User: I have an antibody Fv designed against a glyoxalase/fosfomycin resistance/dioxygenase domain-containing protein.

Target: MQNKVRIMLYVSDVMQHAMFWQENFQADIVEEIDLQEGYKNIVLGLAPTIELSLFDKAFITKYSPEVADNVPSLMLYRTDFFELHERMAQAMEIVEVNGTQTFAFPDPDGHYFVVAKG

Starting design: VH: EVQLVQSGAEVKKPGESLKISCKGSGYDFTRHGIGWVRQMPGKGLEWMGIIFPRGSDTRYSPSFQGQVTISADKSITTAYLQWSSLKASDTAMYYCARRDKSRGGALAYWGQGTLVTVSS VL: DIVMTQTPLSSPVTLGQPASISCRSSQSLGSDVLRTTLSWLQQRPGQPPRLLIYKASNRASGVPDRFSGSGAGTDFTLKISRVEAEDVGVYYCMQTWLSPFTFGGGTKVEIK

The predicted pose of the binder on its target:
């Protein structure tokens, strides 16, 4: 019953990506929705009013093909910036841009996102 | 010359506590995680957990969560592995290893090992 | 947890002949070989483990070029082109893609 943002992410394996976000970002599952043909939608809490909604890309390709190739661009501000960078071996080297420290990282499908120092 | 030097072998009885150490030198201790690896006699390597000393961020394998404590003291560049109450099944070789972010998180440097024997 | 499965469990090899060790992960360790977080360790009898290969295919410093790693995703291979007596020991794969990090069960290489 609050205003919130839900960001859609279309992935090859919903459970694999859920584990990735839970382990690296402590993004707990807030919702699971059964879809037709045995597909699932899993929604993760990234922040109090920001959710990441994972859909199987095959499902989206079948029922909403016009959006199936969309990938959100995310910058995640984190207070645990350095610890996260150390934990995530796949993360790229830290780069400073206009006084802001950042790094990029790939998800399991090879889609890159950015973490910024909060 | 990155080095990890571990404390000496221990002979203990069940129920006793123990804290073993791993001193790192030749690098910035706060820039690299220190992992702990168990090898029971004649067995393979088992990941126990890791500490990232910068923020004392510690991650445990589920099999070792609640069974051991991993800690570090940045002022003397030393990581620790400790048990509050040893069991005979804790008899093993324990290695510390430095995790190298630039090598994809690989364990590039290893301590010499600390043999822990727990018997009545 | 990501399960790492090694085959074979034992690899007896004639001196000078090749050896090949397989490692499979239960989840992808990254599709980009440059970002694959898979390593290979060698443990000679009575010694600590030693890093051989990192990021699936990069040799660590001091490792002879008879050792090579390959693979991506879930399937990885360590090859020794010509086994020497000093190569006797146990070889482990390890993933550092996702906590908790995990080892394969090991492959014993020995001279027959």
């Amino acid at each position: 019953m609050q205003n919130k943002v839900r960001i859609m992410l279309y992935v090859s394996d919903v459970m694999q990506h859920a584990m990735f976000w839970q382990e690296n970002f402590q993004a707990d599952i807030v919702e699971e929705i059964d879809l037709q043909e045995g597909y699932k939608n899993i929604v993760l809490g990234l922040a109090p009013t920001i959710e990441l909604s994972l859909f199987d890309k095959a499902f989206i390709t079948k029922y909403s093909p016009e959006v199936a190739d969309n990938v959100p661009s995310l910058m995640l501000y984190r207070t645990d910036f350095f610890e996260l960078h150390e934990r995530m071996a796949q993360a790229m080297e830290i780069v400073e841009v206009n006084g802001t420290q950042t790094f990029a990282f790939p998800d399991p499908d090879g889609h890159y996102f950015v973490v910024a120092k909060g | 010359e990155v080095q990890l030097v571990q404390s000496g072998a221990e002979v203990k009885k069940p129920g006793e506590s123990l804290k073993i150490s791993c001193k790192g030198s030749g690098y910035d201790f706060t820039r690299h995680g220190i992992g702990w690896v168990r090898q029971m006699p004649g067995k393979g390597l088992e990941w126990m957990g890791i500490i990232f000393p910068r923020g004392s961020d510690t991650r445990y394998s589920p099999s070792f969560q609640g069974q051991v404590t991993i800690s570090a003291d940045k002022s003397i560049t030393t990581a620790y592995l400790q048990w509050s109450s040893l069991k005979a099944s804790d008899t093993a070789m324990y290695y510390c290893a430095r995790r190298d972010k630039s090598r994809g998180g690989a364990l590039a440097y290893w301590g010499q090992g600390t043999l822990v024997t727990v018997s009545s | 947890d990501i399960v790492m499965t090694q085959t074979p469990l034992s690899s007896p090899v004639t001196l000078g002949q090749p050896a090949s060790i397989s490692c499979r992960s239960s989840q992808s360790l990254g599709s980009d070989v440059l970002r694959t977080t898979l390593s290979w360790l060698q443990q000679r009898p009575g010694q600590p483990p030693r890093l051989l290969i990192y990021k699936a295919s990069n040799r660590a410093s001091g490792v002879p070029d008879r050792f090579s790693g390959s693979g991506a995703g879930t399937d990885f291979t360590l090859k020794i082109s010509r086994v020497e007596a000093e190569d006797v020991g146990v070889y482990y794969c390890m993933q550092t893609w996702l906590s908790p990090f995990t080892f394969g069960g090991g492959t014993k290489v020995e001279i027959k």

How does the design sit on the target?

Reply: All structures and binding effects here are computed, not measured. Numbering is sequential along each chain, and binder residues are marked heavy or light.

The heavy chain's CDR-H2 and CDR-H3 gather around a target helix carrying Phe82, His85, Glu86 and Arg87, and the loop that follows it. The light chain's CDR-L1 meets that loop at target Ala89 and Gln90, while CDR-L3 reaches target Pro108 and another helix carrying Met19, Phe20 and Glu23.

User: What does heavy Arg99 to Gln do to binding?

Reply: It greatly weakens predicted binding. This CDR-H3 arginine hydrogen bonds to the backbone of target Glu86 and Arg87, at a helix end where exposed carbonyls tend to favor positive charge. The variant has no reliable pose, but a shorter, neutral glutamine probably suits that spot less well. The arginine stays.

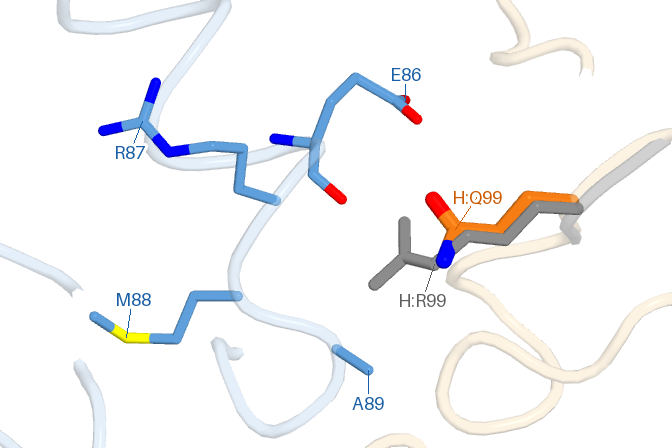
Heavy Arg99 to Gln, overlaid on the earlier pose, with the old side chain gray, the new one orange and target Glu86, Arg87, Met88 and Ala89 blue. These views use one predicted model apiece and draw its polar contacts as dashes; some don't hold up in repeat predictions, and the text doesn't count them.

User: If we swap heavy Phe52 to Asn, does the binder hold on any differently?

Reply: Yes, it is predicted to lose much of its hold. The ring, in CDR-H2, rests against target Glu86 and Arg87. A small, polar asparagine likely cannot replace that broad surface, although the variant's placement is uncertain. The mutation is dropped.

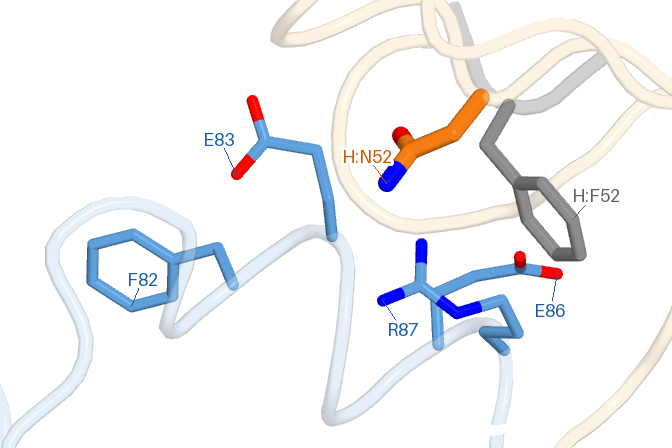
Heavy Phe52 to Asn, with target Phe82, Glu83, Glu86 and Arg87.

User: Does heavy Asp57 to Asn reduce affinity?

Reply: Yes, computed affinity falls sharply, so this CDR-H2 aspartate stays. It forms a salt bridge with target Arg87. No dependable pose emerges with asparagine, but its similar size and missing charge suggest that the charge pairing is what matters.

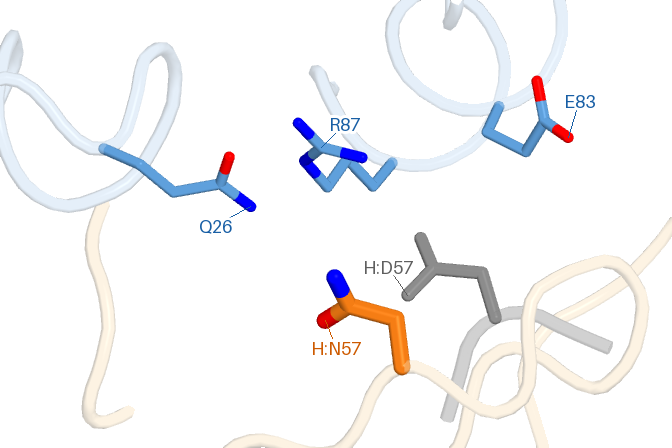
Heavy Asp57 to Asn, with target Gln26, Glu83 and Arg87.

User: What does light Thr37 to His do?

Reply: It makes modelled binding much weaker and is discarded. The CDR-L1 threonine lies against Ala89 in the target's loop. A bulkier histidine may crowd that loop, though there is no trustworthy structure to confirm it.

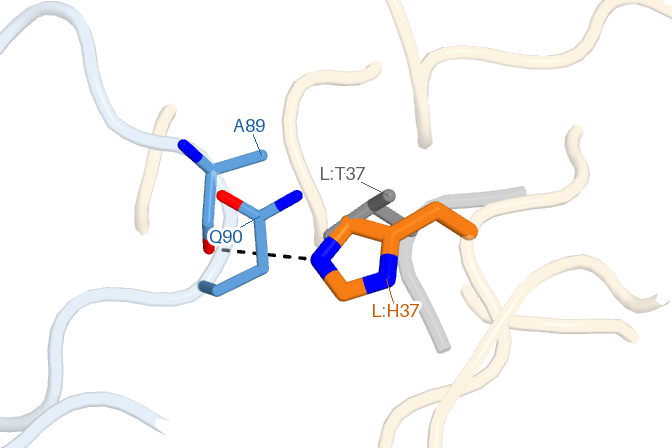
Light Thr37 to His, with target Ala89 and Gln90.

User: With light Asp32 to Glu, does the binder hold on differently?

Reply: Yes, its predicted hold is weaker, so aspartate remains. This CDR-L1 residue only grazes target Tyr112, and glutamate keeps the charge while adding length. The variant cannot be placed with confidence, and the contacts do not explain the loss.

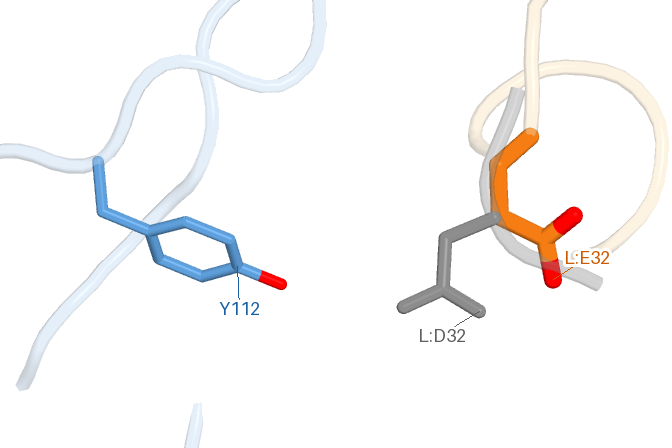
Light Asp32 to Glu, with target Tyr112.

User: Does light Arg35 to Gly lower affinity?

Reply: Yes, a large drop is predicted. This CDR-L1 arginine leans on target Gln90 and Met92. Glycine removes the side chain and may also loosen the binder's loop; without a reliable pose, either could be responsible. The starting design is still the best design so far.

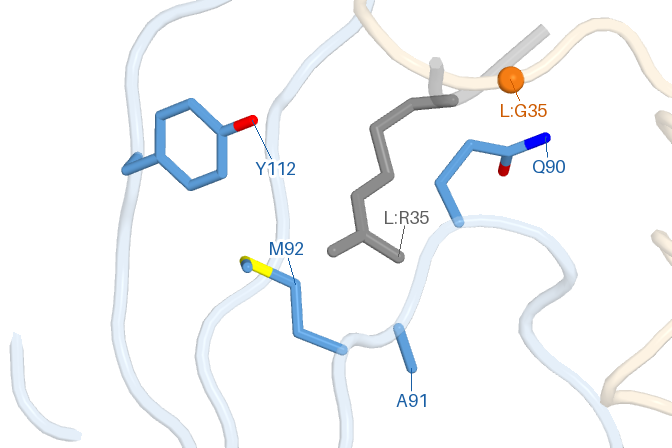
Light Arg35 to Gly, with target Gln90, Ala91, Met92 and Tyr112.

User: What do heavy Arg31 to Glu and light Pro100 to Arg do together?

Reply: They greatly strengthen predicted binding, and both are carried forward. Light Pro100, in CDR-L3, has no consistent target contact, whereas arginine lies against target Glu23 and forms a salt bridge with it. Heavy position 31, in CDR-H1, only brushes target Glu86 before and after.

Elsewhere, the backbones of heavy His32 and Gly33 gain hydrogen bonds to target Glu86, and heavy Arg54 settles against target Glu83. Packing is lost between heavy Arg59 and target Arg87, light Arg35 and target Met92, and light Thr37 and target Ala89. The new salt bridge is a plausible contributor, but neither mutation appears alone, so the credit belongs to the pair.

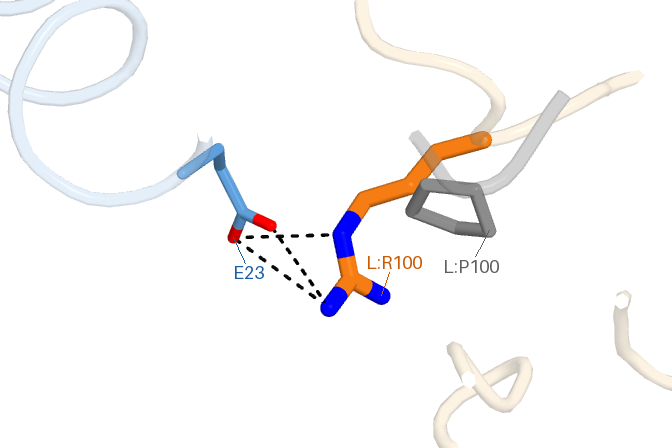
Light Pro100 to Arg, with target Glu23.

User: If we now swap heavy Lys101 to Ile, does the hold change?

Reply: Yes, it is predicted to be far weaker than in the best design so far. The CDR-H3 lysine runs along target His85, Ala89 and Ala91 and hydrogen bonds to the Ala91 backbone. The variant's pose is unresolved, but isoleucine's branched, nonpolar side chain probably lacks the reach and polar tip that suit this spot. Lysine stays.

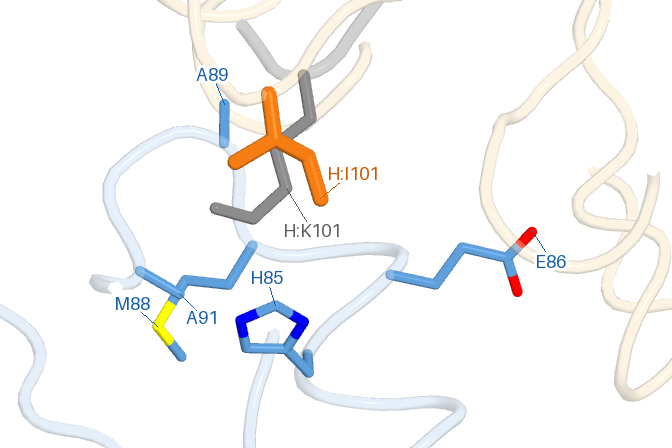
Heavy Lys101 to Ile, with target His85, Glu86, Met88, Ala89 and Ala91.

User: Does light Ser99 to Asn reduce affinity?

Reply: No, predicted affinity increases, and this becomes the best design so far. The CDR-L3 serine hardly reaches target Arg87, while asparagine hydrogen bonds to that residue's backbone. The longer amide side chain seems to close the gap.

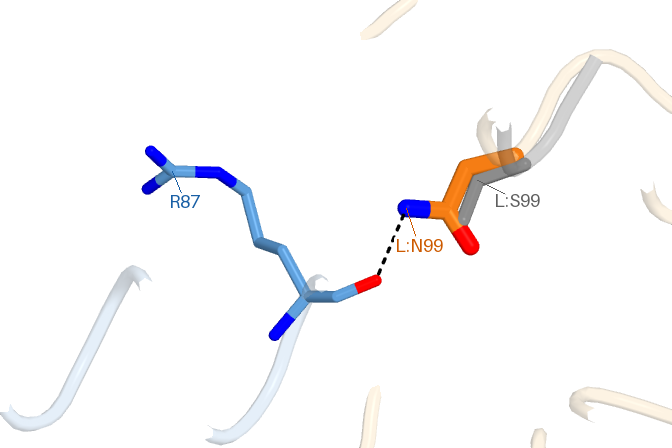
Light Ser99 to Asn, with target Arg87.

User: What does light Ser31 to Glu do to binding?

Reply: It strengthens computed binding and is kept. The CDR-L1 serine hydrogen bonds to the backbone of target Pro108, yet glutamate makes no lasting target contact. Light Val33 also loses its packing against target Gln90. These changes are losses, so the contacts do not account for the gain.

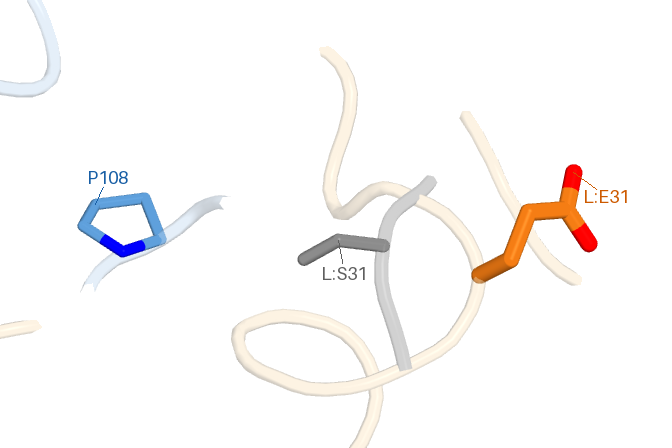
Light Ser31 to Glu, with target Pro108.

User: If we combine light Val33 to Thr with light Asn99 to Trp, does the binder hold on differently?

Reply: Yes, it loses much of its modelled hold, and neither mutation is kept. Light Val33, in CDR-L1, makes nonpolar contact with target Pro106 and Pro108. The more polar threonine has no stable contact, and light Leu34 also loses target Pro108. In CDR-L3, tryptophan trades the hydrogen bond to the target Arg87 backbone for packing against target Glu23.

Heavy Arg59 gains a hydrogen bond to the target Glu23 backbone and heavy Lys101 meets target Glu86, apparently without compensating. Either mutation, or both, could cause the decline.

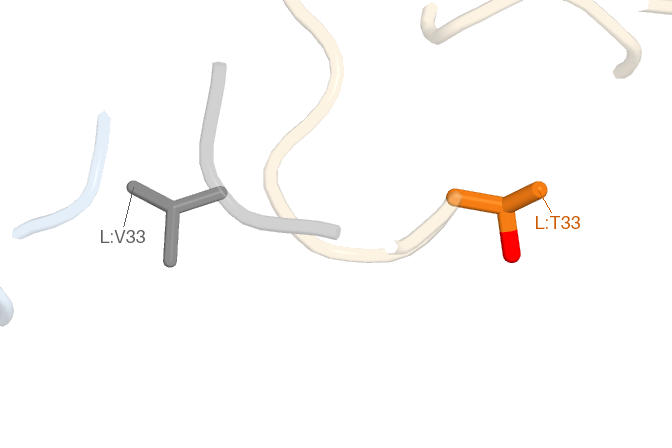
Light Val33 to Thr, with the old binder overlaid on the new pose and no target residue near enough to draw.

User: Does heavy Lys101 to Ile reduce affinity now that light Asn99 and Glu31 are present?

Reply: Yes, predicted affinity again falls steeply, so lysine is retained. This time the contacts can be read: isoleucine sits against target His85, Glu86 and Ala89, but loses both the packing and the backbone hydrogen bond at target Ala91. Nonpolar contact nearby appears to be a poor substitute.

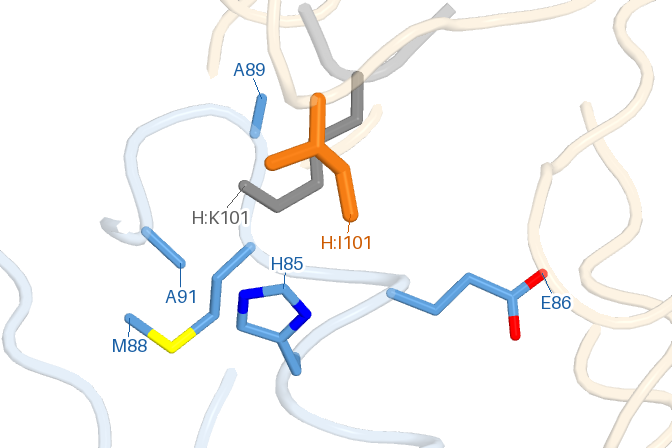
Heavy Lys101 to Ile, with target His85, Glu86, Met88, Ala89 and Ala91.

User: What does heavy Arg59 to Lys do?

Reply: Nothing notable; predicted binding holds about steady. In the best design so far, this CDR-H2 arginine forms a salt bridge with target Glu23, and lysine does the same. Either positive side chain seems to serve, and arginine remains.

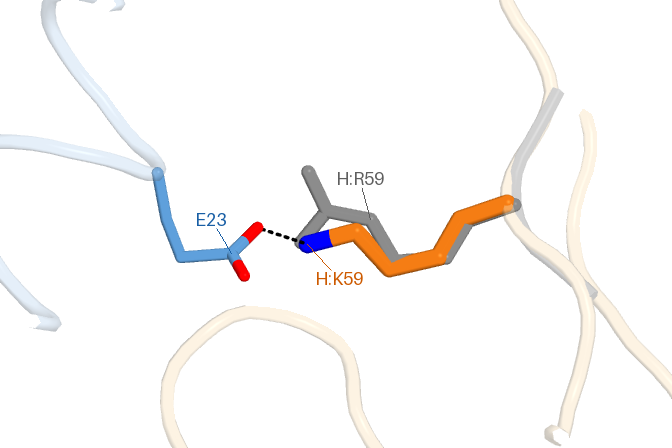
Heavy Arg59 to Lys, with target Glu23.

User: If we swap heavy Arg99 to Glu, is the hold any different?

Reply: Yes, it is expected to be far weaker, and the mutation is dropped. The hydrogen bonds to the backbone of target Glu86 and Arg87 vanish, and glutamate merely skims target Ala89. Heavy Lys101 also shifts its hydrogen bond from the backbone of target Ala91 to that of His85. Glutamate cannot donate to carbonyls, and together with the glutamine result this suggests the site favors a long, positive donor.

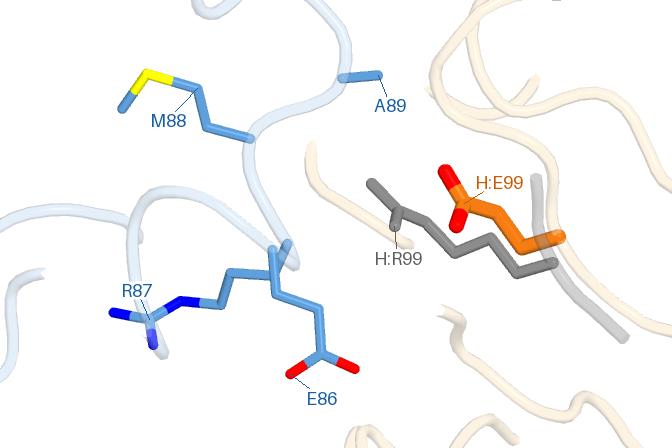
Heavy Arg99 to Glu, with target Glu86, Arg87, Met88 and Ala89.

User: Which design comes out best overall?

Reply: The one carrying heavy Arg31 to Glu, light Pro100 to Arg, light Ser99 to Asn and light Ser31 to Glu. It is predicted to bind far better than the start, and its interface is modelled with confidence.

Final design: VH: EVQLVQSGAEVKKPGESLKISCKGSGYDFTEHGIGWVRQMPGKGLEWMGIIFPRGSDTRYSPSFQGQVTISADKSITTAYLQWSSLKASDTAMYYCARRDKSRGGALAYWGQGTLVTVSS VL: DIVMTQTPLSSPVTLGQPASISCRSSQSLGEDVLRTTLSWLQQRPGQPPRLLIYKASNRASGVPDRFSGSGAGTDFTLKISRVEAEDVGVYYCMQTWLNRFTFGGGTKVEIK

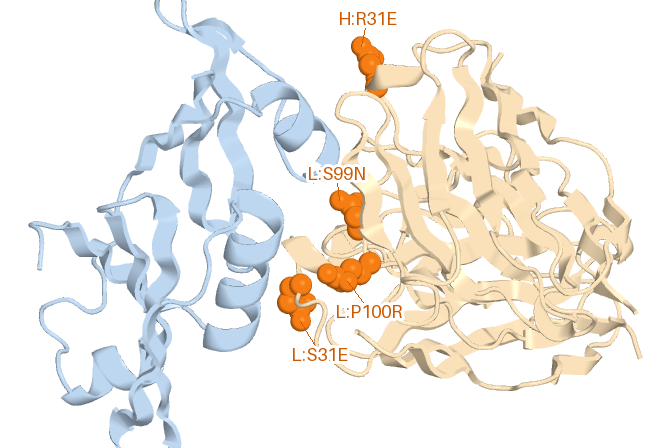
The whole final complex, with the target pale blue, the binder pale orange and side chains that differ from the start as orange spheres.

User: What does this target want from a binder?

Reply: The predictions favor a close grip on the helix end at target Glu86 and Arg87: a long, positive donor at heavy 99, an aromatic ring at heavy 52, a negative charge at heavy 57 and an amide at light 99. Heavy Lys101 extends that grip to the backbone of target Ala91.

At target Glu23, they favor positive partners: arginine or lysine at heavy 59, and arginine at light 100, whose benefit is seen only alongside heavy Glu31. Nonpolar light Val33, Leu34, Trp97 and Leu98 cover target Met19, Phe20, Pro106 and Pro108, though their separate contributions are untested. Glutamate is favored at light 31 for no evident reason.

The predictions argue against neutralizing heavy Asp57, neutralizing or reversing heavy Arg99, replacing heavy Phe52 with a small polar residue, or making heavy Lys101 nonpolar. They also disfavor light Thr33 combined with Trp99. CDR-L1 calls for care even where contacts are faint or later disappear, since light Glu32, Gly35 and His37 each weaken predicted binding in the starting design.